Scientist: What stands out at this site is a cysteine in a loop, with a second cysteine a few residues further on in a helix. The target is an HMA domain-containing protein from Candidatus Dojkabacteria bacterium, and the binder is a nanobody. I number each chain sequentially as shown, not by an antibody scheme.

Target sequence: MEKTIKVNGMHCNACVMLIRIELEENGFEKNIDSINLLEDNKGQVKVINIKDEDETKIISLINNLDNYEVI

Starting nanobody: QVQLQESGGGLVQAGGSLRLSCAVSGITDGNYIGYWYRQAPGKQRELVAIIMEDGITGYADSAKGRFTISRDNTKNTVYLQMDNLKPEDTAVYYCNARQGLDHYWGQGTQVTVSS

Here is the predicted structure of the unmutated complex.
């Protein structure tokens, strides 16, 4: 399945890099479609070819990073 | 055993510069991602800059245009050049190296910027 995950706290290129690195190192490299900054200190992480259990893991990985919160 | 040691912190006047160093031991092939974080009193720790194994960098908005992360793999050291320092840059600065799922932290170095 495909999912778009909205994230608070993303306001810079380093934020995108940090999230990308975290997902890649946890085995989701092939599942990342895009990571983009949005307005108002928000971003989105688009993932593809994931199972329901993978979505929960990805959200947990992002929420465990400093200063980021999945909406 | 991987160990990180920060150095180069201190007291500096506003508008001044400091260069922080993070000596990385126990990883000898340069295969790690380098980070600088900082934590000001009463605040959450925040990302300052990232440097990838291949030298690609990223900066937090607070650092962009004033700070430069770099690495010298022959010295196994990650640097943070901090220019045009402001009192709000006062914090303990921590380096971090990531190798796969493992993160390694230094003990931190104090940077104090006086007006």
């Amino acid at each position: 399945m495909e999912k778009t995950i909205k994230v608070n706290g993303m306001h810079c290129n380093a934020c995108v890099m940090l999230i990308r690195i975290e997902l890649e190192e946890n085995g989701f490299e092939k599942n990342i479609d895009s990571i983009n900054l949005l307005e108002d200190n928000k971003g989105q992480v688009k993932v593809i070819n994931i199972k329901d259990e993978d979505e929960t893991k990805i959200i947990s990985l992002i929420n465990n990073l400093d200063n980021y919160e999945v909406i | 055993q991987v160990q990180l040691q920060e150095s180069g912190g201190g007291l500096v006047q506003a508008g001044g510069s400091l260069r922080l160093s993070c000596a990385v031991s126990g990883i000898t092939d340069g295969n790690y991602i380098g980070y600088w974080y900082r934590q000001a009193p009463g605040k959450q720790r925040e990302l300052v800059a990232i440097i990838m194994e291949d030298g690609i960098t990223g900066y937090a908005d607070s650092a962009k245009g004033r700070f430069t992360i770099s690495r010298d793999n022959t010295k196994n050291t990650v640097y943070l050049q901090m220019d045009n320092l402001k009192p709000e840059d006062t914090a303990v600065y921590y380096c971090n190296a990531r190798q796969g799922l493992d993160h390694y932290w230094g003990q931190g170095t104090q940077v104090t910027v006086s007006s």

The loop cysteine is Cys12 and the helix one is Cys15. What surrounds them?

Colleague: In HMA domains, such a cysteine pair typically binds metal ions. Beside it, the target's Ala14, Met17, Leu18 and Ile21 form a greasy helical surface. Further along come acidic Glu22 and Glu25, then Asn26, with Asp66 and Asn67 in a separate loop. In the starting model, the binder's Ile33, Tyr35, Leu47, Ile50 and Met52 cover the greasy part. Its Arg98 forms a salt bridge with Glu22, Leu101 packs against Glu25 and Asn26, Arg45 pairs with Asp66, and Asp61 hydrogen-bonds to His11. All of this, including every verdict that follows, is a structure prediction model's opinion of the interface, not a laboratory measurement.

Scientist: The starting design is the incumbent, then. Is the interaction with the target likely to be reinforced by R98Y + G100L, both in CDR3?

Colleague: No, it is likely undermined, by the prediction, and the incumbent stays. Arg98 packs on the target's Ile21, Glu22 and Glu25 and has that salt bridge. Tyr98 keeps packing on Ile21 and Glu25 but has only a hydrogen bond to Glu22. Gly100 grazes Glu25, while Leu100 finds no steady contact. Losing a positive charge beside two glutamates is a plausible reason.

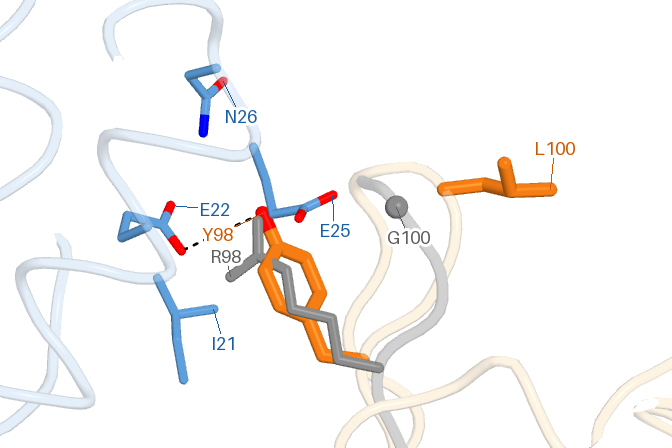
R98Y + G100L, with the old side chains in gray, the new ones in orange and the target's Ile21, Glu22, Glu25 and Asn26 in blue. These views use one predicted model apiece and draw its polar contacts as dashes; the text goes by what most predictions agree on, which may be fewer bonds.

Scientist: Would you expect I50T + Y59W, in CDR2, to loosen this binder's hold on the target?

Colleague: Yes, the predicted hold loosens by a wide margin, so the incumbent stays. Ile50 packs on Ala14, Met17, Leu18 and Ile21; Tyr59 only brushes Cys12, Asn13 and Ala14. With both mutations, the model can't place either new side chain reliably. Threonine is smaller and more polar than isoleucine, which probably suits that greasy surface less, but the pair doesn't separate its effect from tryptophan's.

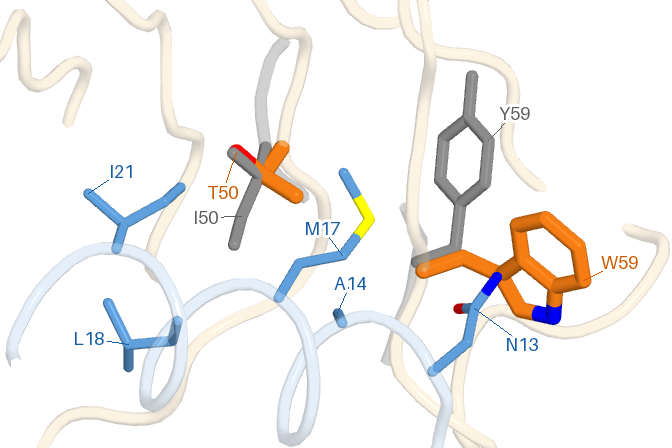
I50T + Y59W beside the target's Asn13, Ala14, Met17, Leu18 and Ile21.

Scientist: Leucine keeps position 50 greasy. Would I50L + G58A strengthen how the binder grips the target?

Colleague: No, the predicted grip weakens, and the incumbent stays. Gly58, also in CDR2, lightly touches Ala14 and Met17 at the start. Neither Leu50 nor Ala58 gets a dependable placement, so the contacts don't explain the loss. Both changes are chemically mild, and the step can't say which one matters.

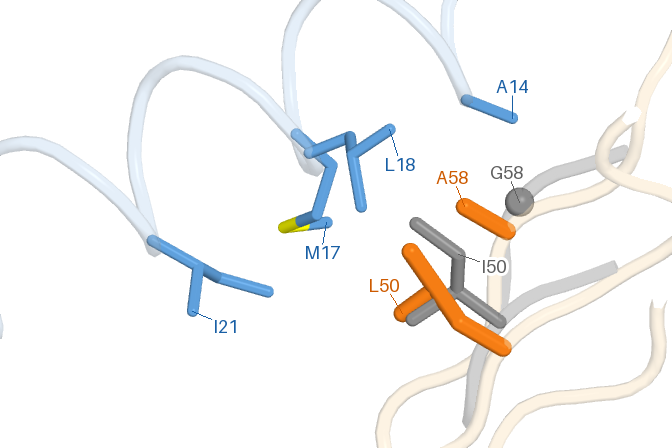
I50L + G58A beside the target's Ala14, Met17, Leu18 and Ile21.

Scientist: Can you tell me whether T57I + R98Y is predicted to improve or worsen binding to the target?

Colleague: It worsens it, in the model's view, and the incumbent stays. In CDR2, Thr57 barely meets Met17, and Ile57 adds only a light touch on Asn13. In CDR3, Tyr98 still packs on Ile21 and Glu25 but loses Glu22 altogether. The missing positive charge is again the likeliest reason, though T57I may contribute.

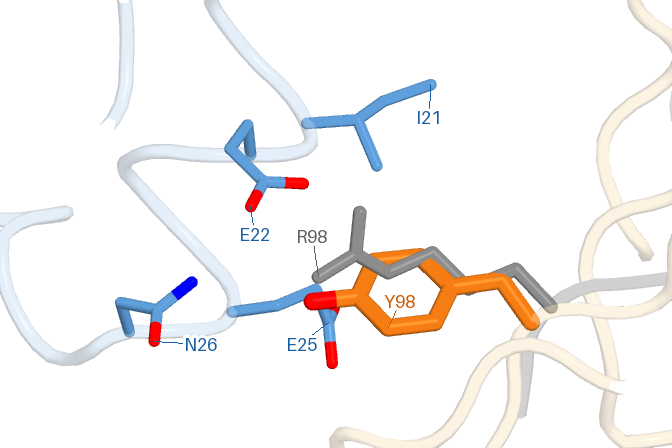
R98Y beside the target's Ile21, Glu22, Glu25 and Asn26.

Scientist: Does I33L + I50H reduce how well the binder is expected to hold onto the target?

Colleague: Yes, the predicted hold is greatly reduced, and the incumbent stays. Ile33, in CDR1, packs on Ile21, while Ile50 covers the wider greasy surface. The model is unsure where Leu33 and His50 go. Histidine is more polar than isoleucine, a likely drawback among Ala14, Met17, Leu18 and Ile21, but leucine's share is unknown.

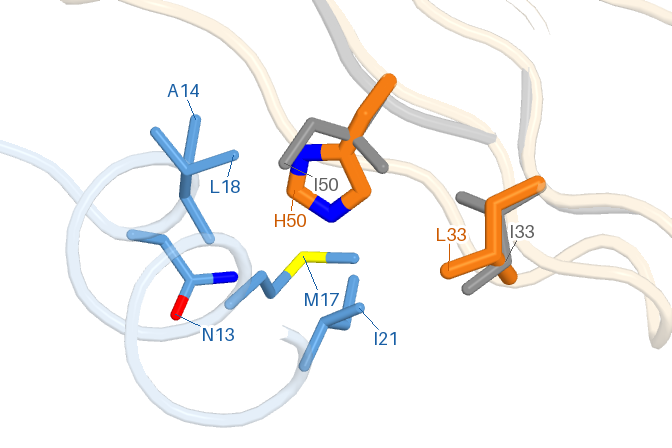
I33L + I50H laid onto the earlier design's pose, with the target's Asn13, Ala14, Met17, Leu18 and Ile21.

Scientist: Back to CDR3. Is the interaction with the target likely to be reinforced by G100H + L101Y?

Colleague: No, the prediction has it undermined, and the incumbent stays. On paper there are gains: His100 hydrogen-bonds to Glu25, and the Tyr101 side chain packs on Glu25 and hydrogen-bonds to its backbone. What disappears is Leu101's packing on Asn26. That list alone doesn't explain the drop, and it's a useful warning that extra hydrogen bonds don't guarantee a better verdict.

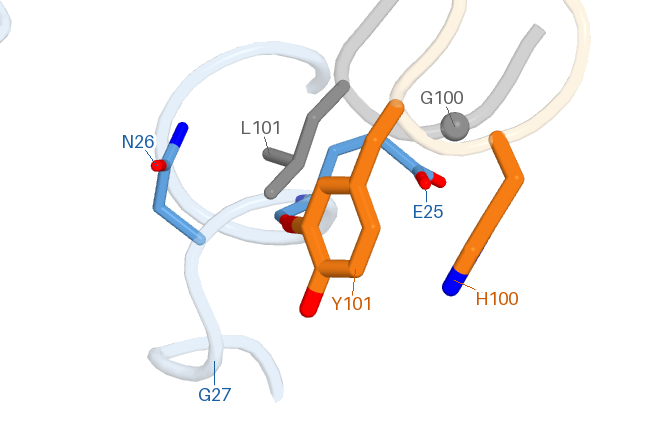
G100H + L101Y beside the target's Glu25, Asn26 and Gly27.

Scientist: Would you expect G58V + Y59F to loosen the binder's hold?

Colleague: Yes, it loosens, according to the prediction, and the incumbent stays. Val58 now packs properly on Ala14 and Met17, where Gly58 only grazes them. Phe59 keeps light contact with Cys12 and Ala14 but not Asn13. Meanwhile the unchanged Met52 stops packing on Met17. Perhaps valine's added bulk gains its contact at Met52's expense.

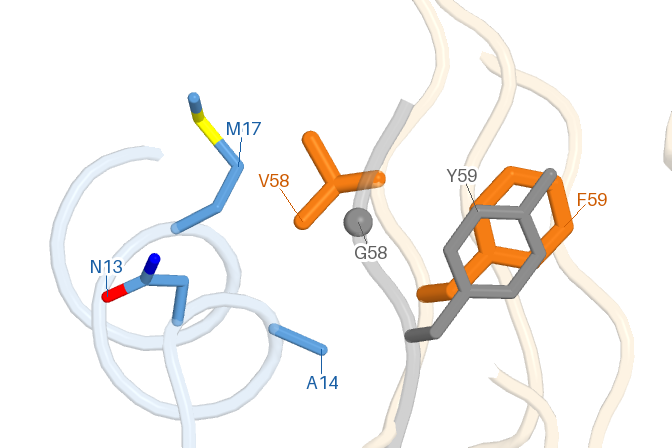
G58V + Y59F beside the target's Asn13, Ala14 and Met17.

Scientist: Would Y35F + Y59A strengthen how the binder grips the target?

Colleague: No, predicted binding stays roughly where it was, and the incumbent is kept. Tyr35, in CDR1, packs on Leu18; Phe35 packs on Ile21 instead. Ala59 still touches Cys12 and Ala14 lightly. Phenylalanine keeps the aromatic ring and drops only the hydroxyl, so that hydroxyl probably counts for little here.

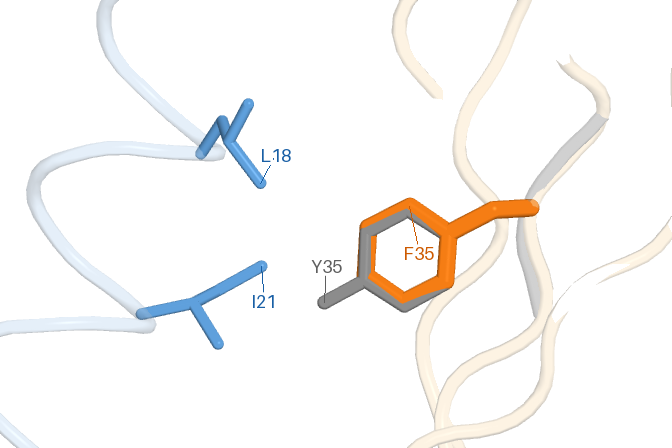
Y35F beside the target's Leu18 and Ile21.

Scientist: Can you tell me whether I56D + R98F is expected to improve or worsen binding?

Colleague: It worsens it badly, by the prediction, and the incumbent stays. Ile56, in CDR2, only skims Met17, whereas Arg98 has the salt bridge with Glu22. Neither replacement is placed with confidence. Removing the arginine's charge probably hurts, as with tyrosine, but I56D could also be responsible.

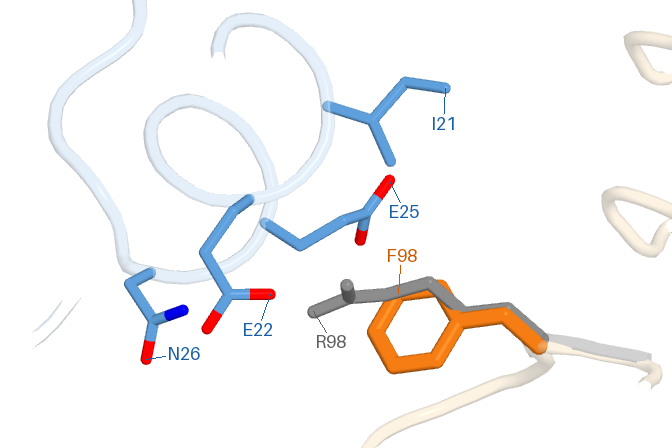
R98F laid onto the earlier design's pose, with the target's Ile21, Glu22, Glu25 and Asn26.

Scientist: Does G58R + L101F reduce how well the binder is predicted to hold the target?

Colleague: Yes, and the predicted reduction is large; the incumbent stays. Gly58 sits lightly by Ala14 and Met17, and Leu101 packs on Glu25 and Asn26. Both new side chains are poorly resolved in the model. Arginine is big and charged, an unlikely match for Ala14 and Met17, though phenylalanine's part can't be separated.

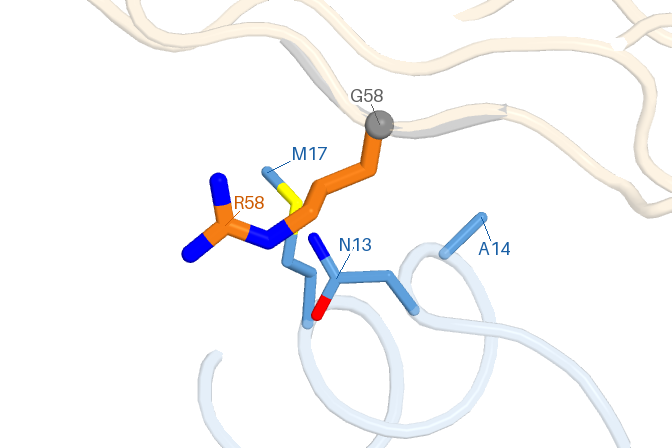
G58R laid onto the earlier design's pose, with the target's Asn13, Ala14 and Met17.

Scientist: Is the interaction likely to be reinforced by M52Y + G58V, both in CDR2?

Colleague: No, it is likely undermined, and the predicted loss is large. The incumbent stays. Met52 packs on Met17 and Ile21, with Gly58 close to Met17 as well. The model commits to no clear position for Tyr52 or Val58. Both mutations add bulk near the same target methionine, so crowding is a reasonable guess.

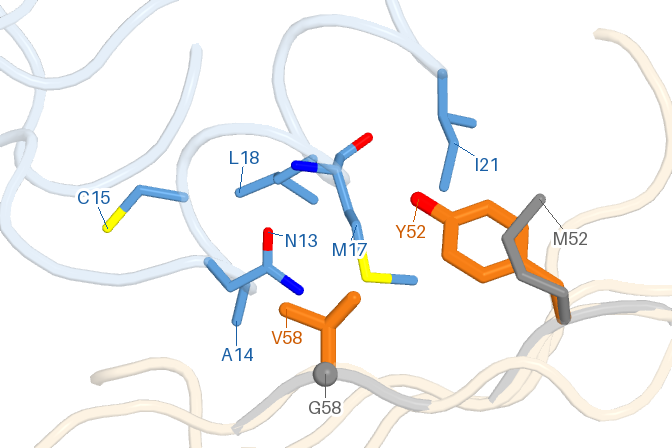
M52Y + G58V laid onto the earlier design's pose, with the target's Asn13, Ala14, Cys15, Met17, Leu18 and Ile21.

Scientist: Would you expect I33L + G58S to loosen the hold?

Colleague: Yes, the predicted hold loosens, and the incumbent stays. Ile33 normally packs on Ile21, and Gly58 skims Ala14 and Met17. With Leu33 and Ser58, neither position is modelled reliably, so the contacts offer no explanation, and the blame can't be divided.

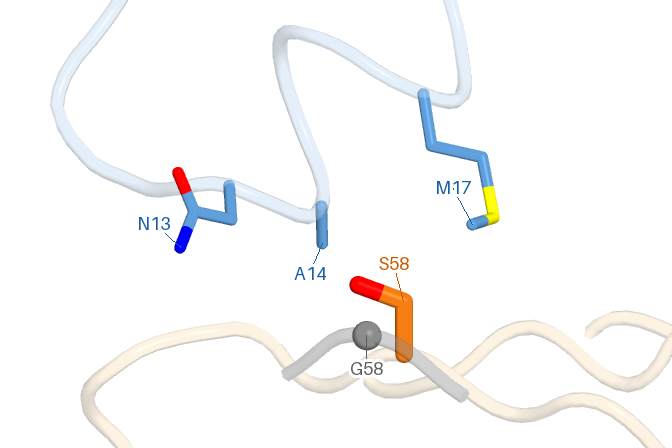
G58S beside the target's Asn13, Ala14 and Met17.

Scientist: Would I33G + I56T strengthen the grip on the target?

Colleague: No, the predicted grip weakens, and the incumbent stays. Gly33 has no steady contact, so the packing on Ile21 goes. Thr56 touches Met17 as lightly as Ile56 does. In CDR3, Arg98 also stops packing on Ile21 and Glu25, and Leu101 on Asn26. Glycine has no side chain to fill Ile33's place, which probably accounts for some of the loss.

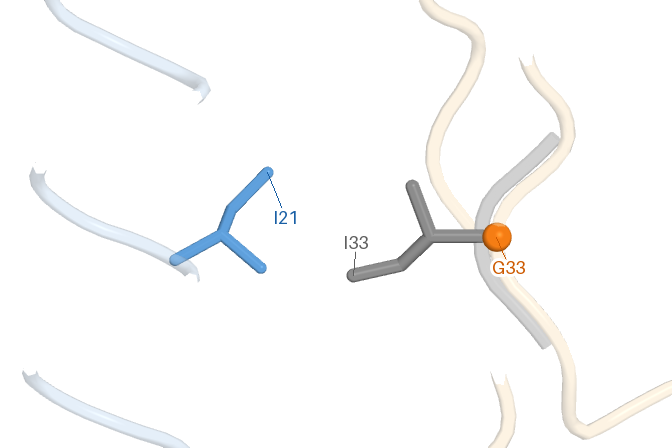
I33G beside the target's Ile21.

Scientist: Can you tell me whether E53R + R98F is predicted to improve or worsen binding?

Colleague: It improves it, in the prediction, and this double mutant becomes the incumbent. Glu53, in CDR2, has no steady contact; Arg53 forms a salt bridge with Glu25. Phe98 still packs on Ile21, Glu22 and Glu25 but gives up Arg98's salt bridge. Ile33 also gains packing on Glu25, and His103 a hydrogen bond to Glu22, while Leu101 stops packing on Glu25. A likely reason is that Arg53 restores a positive charge facing the glutamates, leaving position 98 free to be aromatic.

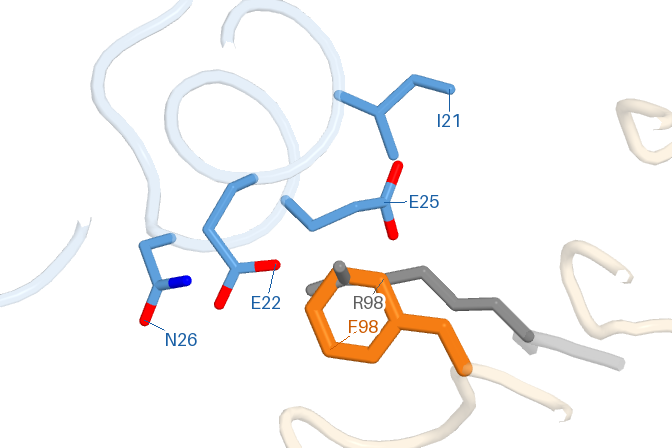
R98F beside the target's Ile21, Glu22, Glu25 and Asn26.

Scientist: So Arg53 and Phe98 carry forward. Does adding M52T + L101K reduce how well the binder is expected to hold on?

Colleague: No, the predicted hold becomes firmer, and both mutations join the incumbent. Thr52 only skims Met17 and Ile21, where Met52 packs on them. Lys101 packs on Asn26, just as Leu101 does. Lysine's positive charge may suit this acidic neighbourhood, but no new salt bridge appears, so that remains a guess.

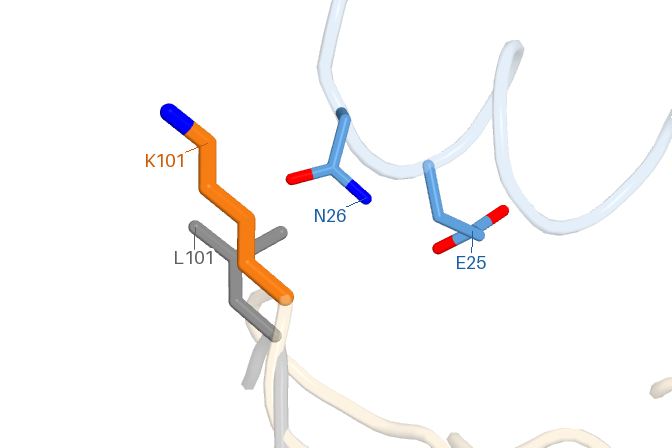
L101K beside the target's Glu25 and Asn26.

Scientist: Is the interaction likely to be reinforced by Y35A + T52Y on that new incumbent?

Colleague: No, it is likely undermined, with a large predicted loss, and the incumbent stays. Ala35 loses Tyr35's packing on Leu18. Tyr52 does pack on Met17 and Ile21, Ile50 gains packing on Ile21, and the Gly100 backbone hydrogen-bonds to Glu25. Lys101, though, stops packing on Asn26. The missing aromatic ring at 35 is a plausible cause, since phenylalanine there comes out neutral, but Tyr52 isn't cleared.

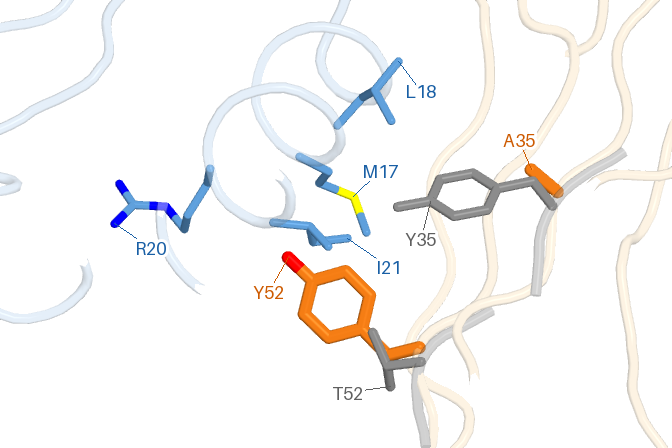
Y35A + T52Y beside the target's Met17, Leu18, Arg20 and Ile21.

Scientist: Would you expect I50P + I56D to loosen the hold?

Colleague: No, the prediction says it tightens, and both mutations are carried forward. In this incumbent Ile50 packs on Met17 and Leu18; Pro50 packs on Ala14 and Met17. Asp56 keeps the same light touch on Met17 as Ile56. So the contacts barely change and don't explain the gain, nor do they say which mutation brings it.

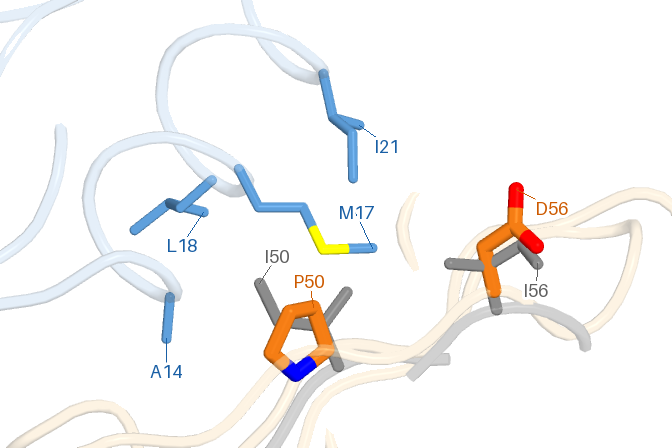
I50P + I56D beside the target's Ala14, Met17, Leu18 and Ile21.

Scientist: Which design stands as the overall best?

Colleague: That one, with E53R + R98F + M52T + L101K + I50P + I56D together. It is predicted to be far better than the start, and the model is confident of its interface. Whether it really binds is unknown.

Best design: QVQLQESGGGLVQAGGSLRLSCAVSGITDGNYIGYWYRQAPGKQRELVAPITRDGDTGYADSAKGRFTISRDNTKNTVYLQMDNLKPEDTAVYYCNAFQGKDHYWGQGTQVTVSS

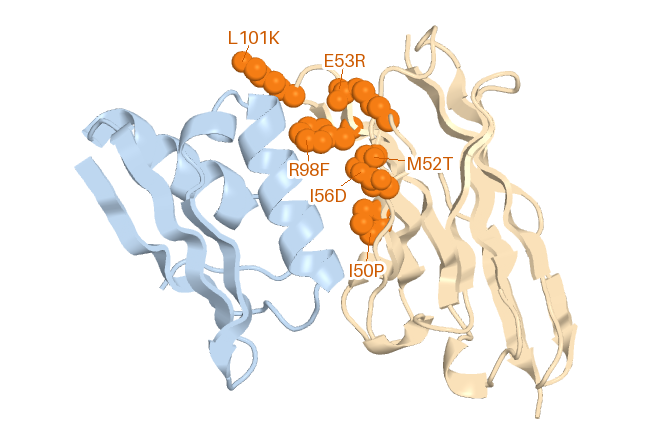
The whole complex, target in pale blue and binder in pale orange, with the side chains that differ from the start as orange spheres.

Scientist: What does this target want from a binder, then?

Colleague: The predictions favor a greasy centre with positive charge at its acidic edge. For the centre, they favor Ile33 on Ile21, since leucine and glycine there appear only in losing pairs, and an aromatic at 35 near Leu18 and Ile21. Leu47 stays throughout, packing on Ala14 and Leu18. Position 50 takes proline in the best design, while threonine, leucine and histidine all sit in weaker pairs.

Scientist: And the edge?

Colleague: Arg53 facing Glu25, with Phe98 packing beside it. Without Arg53, tyrosine or phenylalanine at 98 fares worse in every pair tried. Lys101 against Asn26 belongs to a favored pair; tyrosine and phenylalanine there don't. In the framework, Arg45 holds Asp66 from start to finish.

Scientist: What is best avoided?

Colleague: Filling Gly58: alanine, valine, arginine and serine all sit in losing pairs. Gly100 looks similar, with leucine and histidine. Tyrosine at 52 also does badly twice, while small threonine is tolerated. Asp56 appears in both a losing and a winning pair, so its effect depends on company or is minor. Nearly all of these are paired mutations, so each lesson is a lead to test singly, not a settled rule.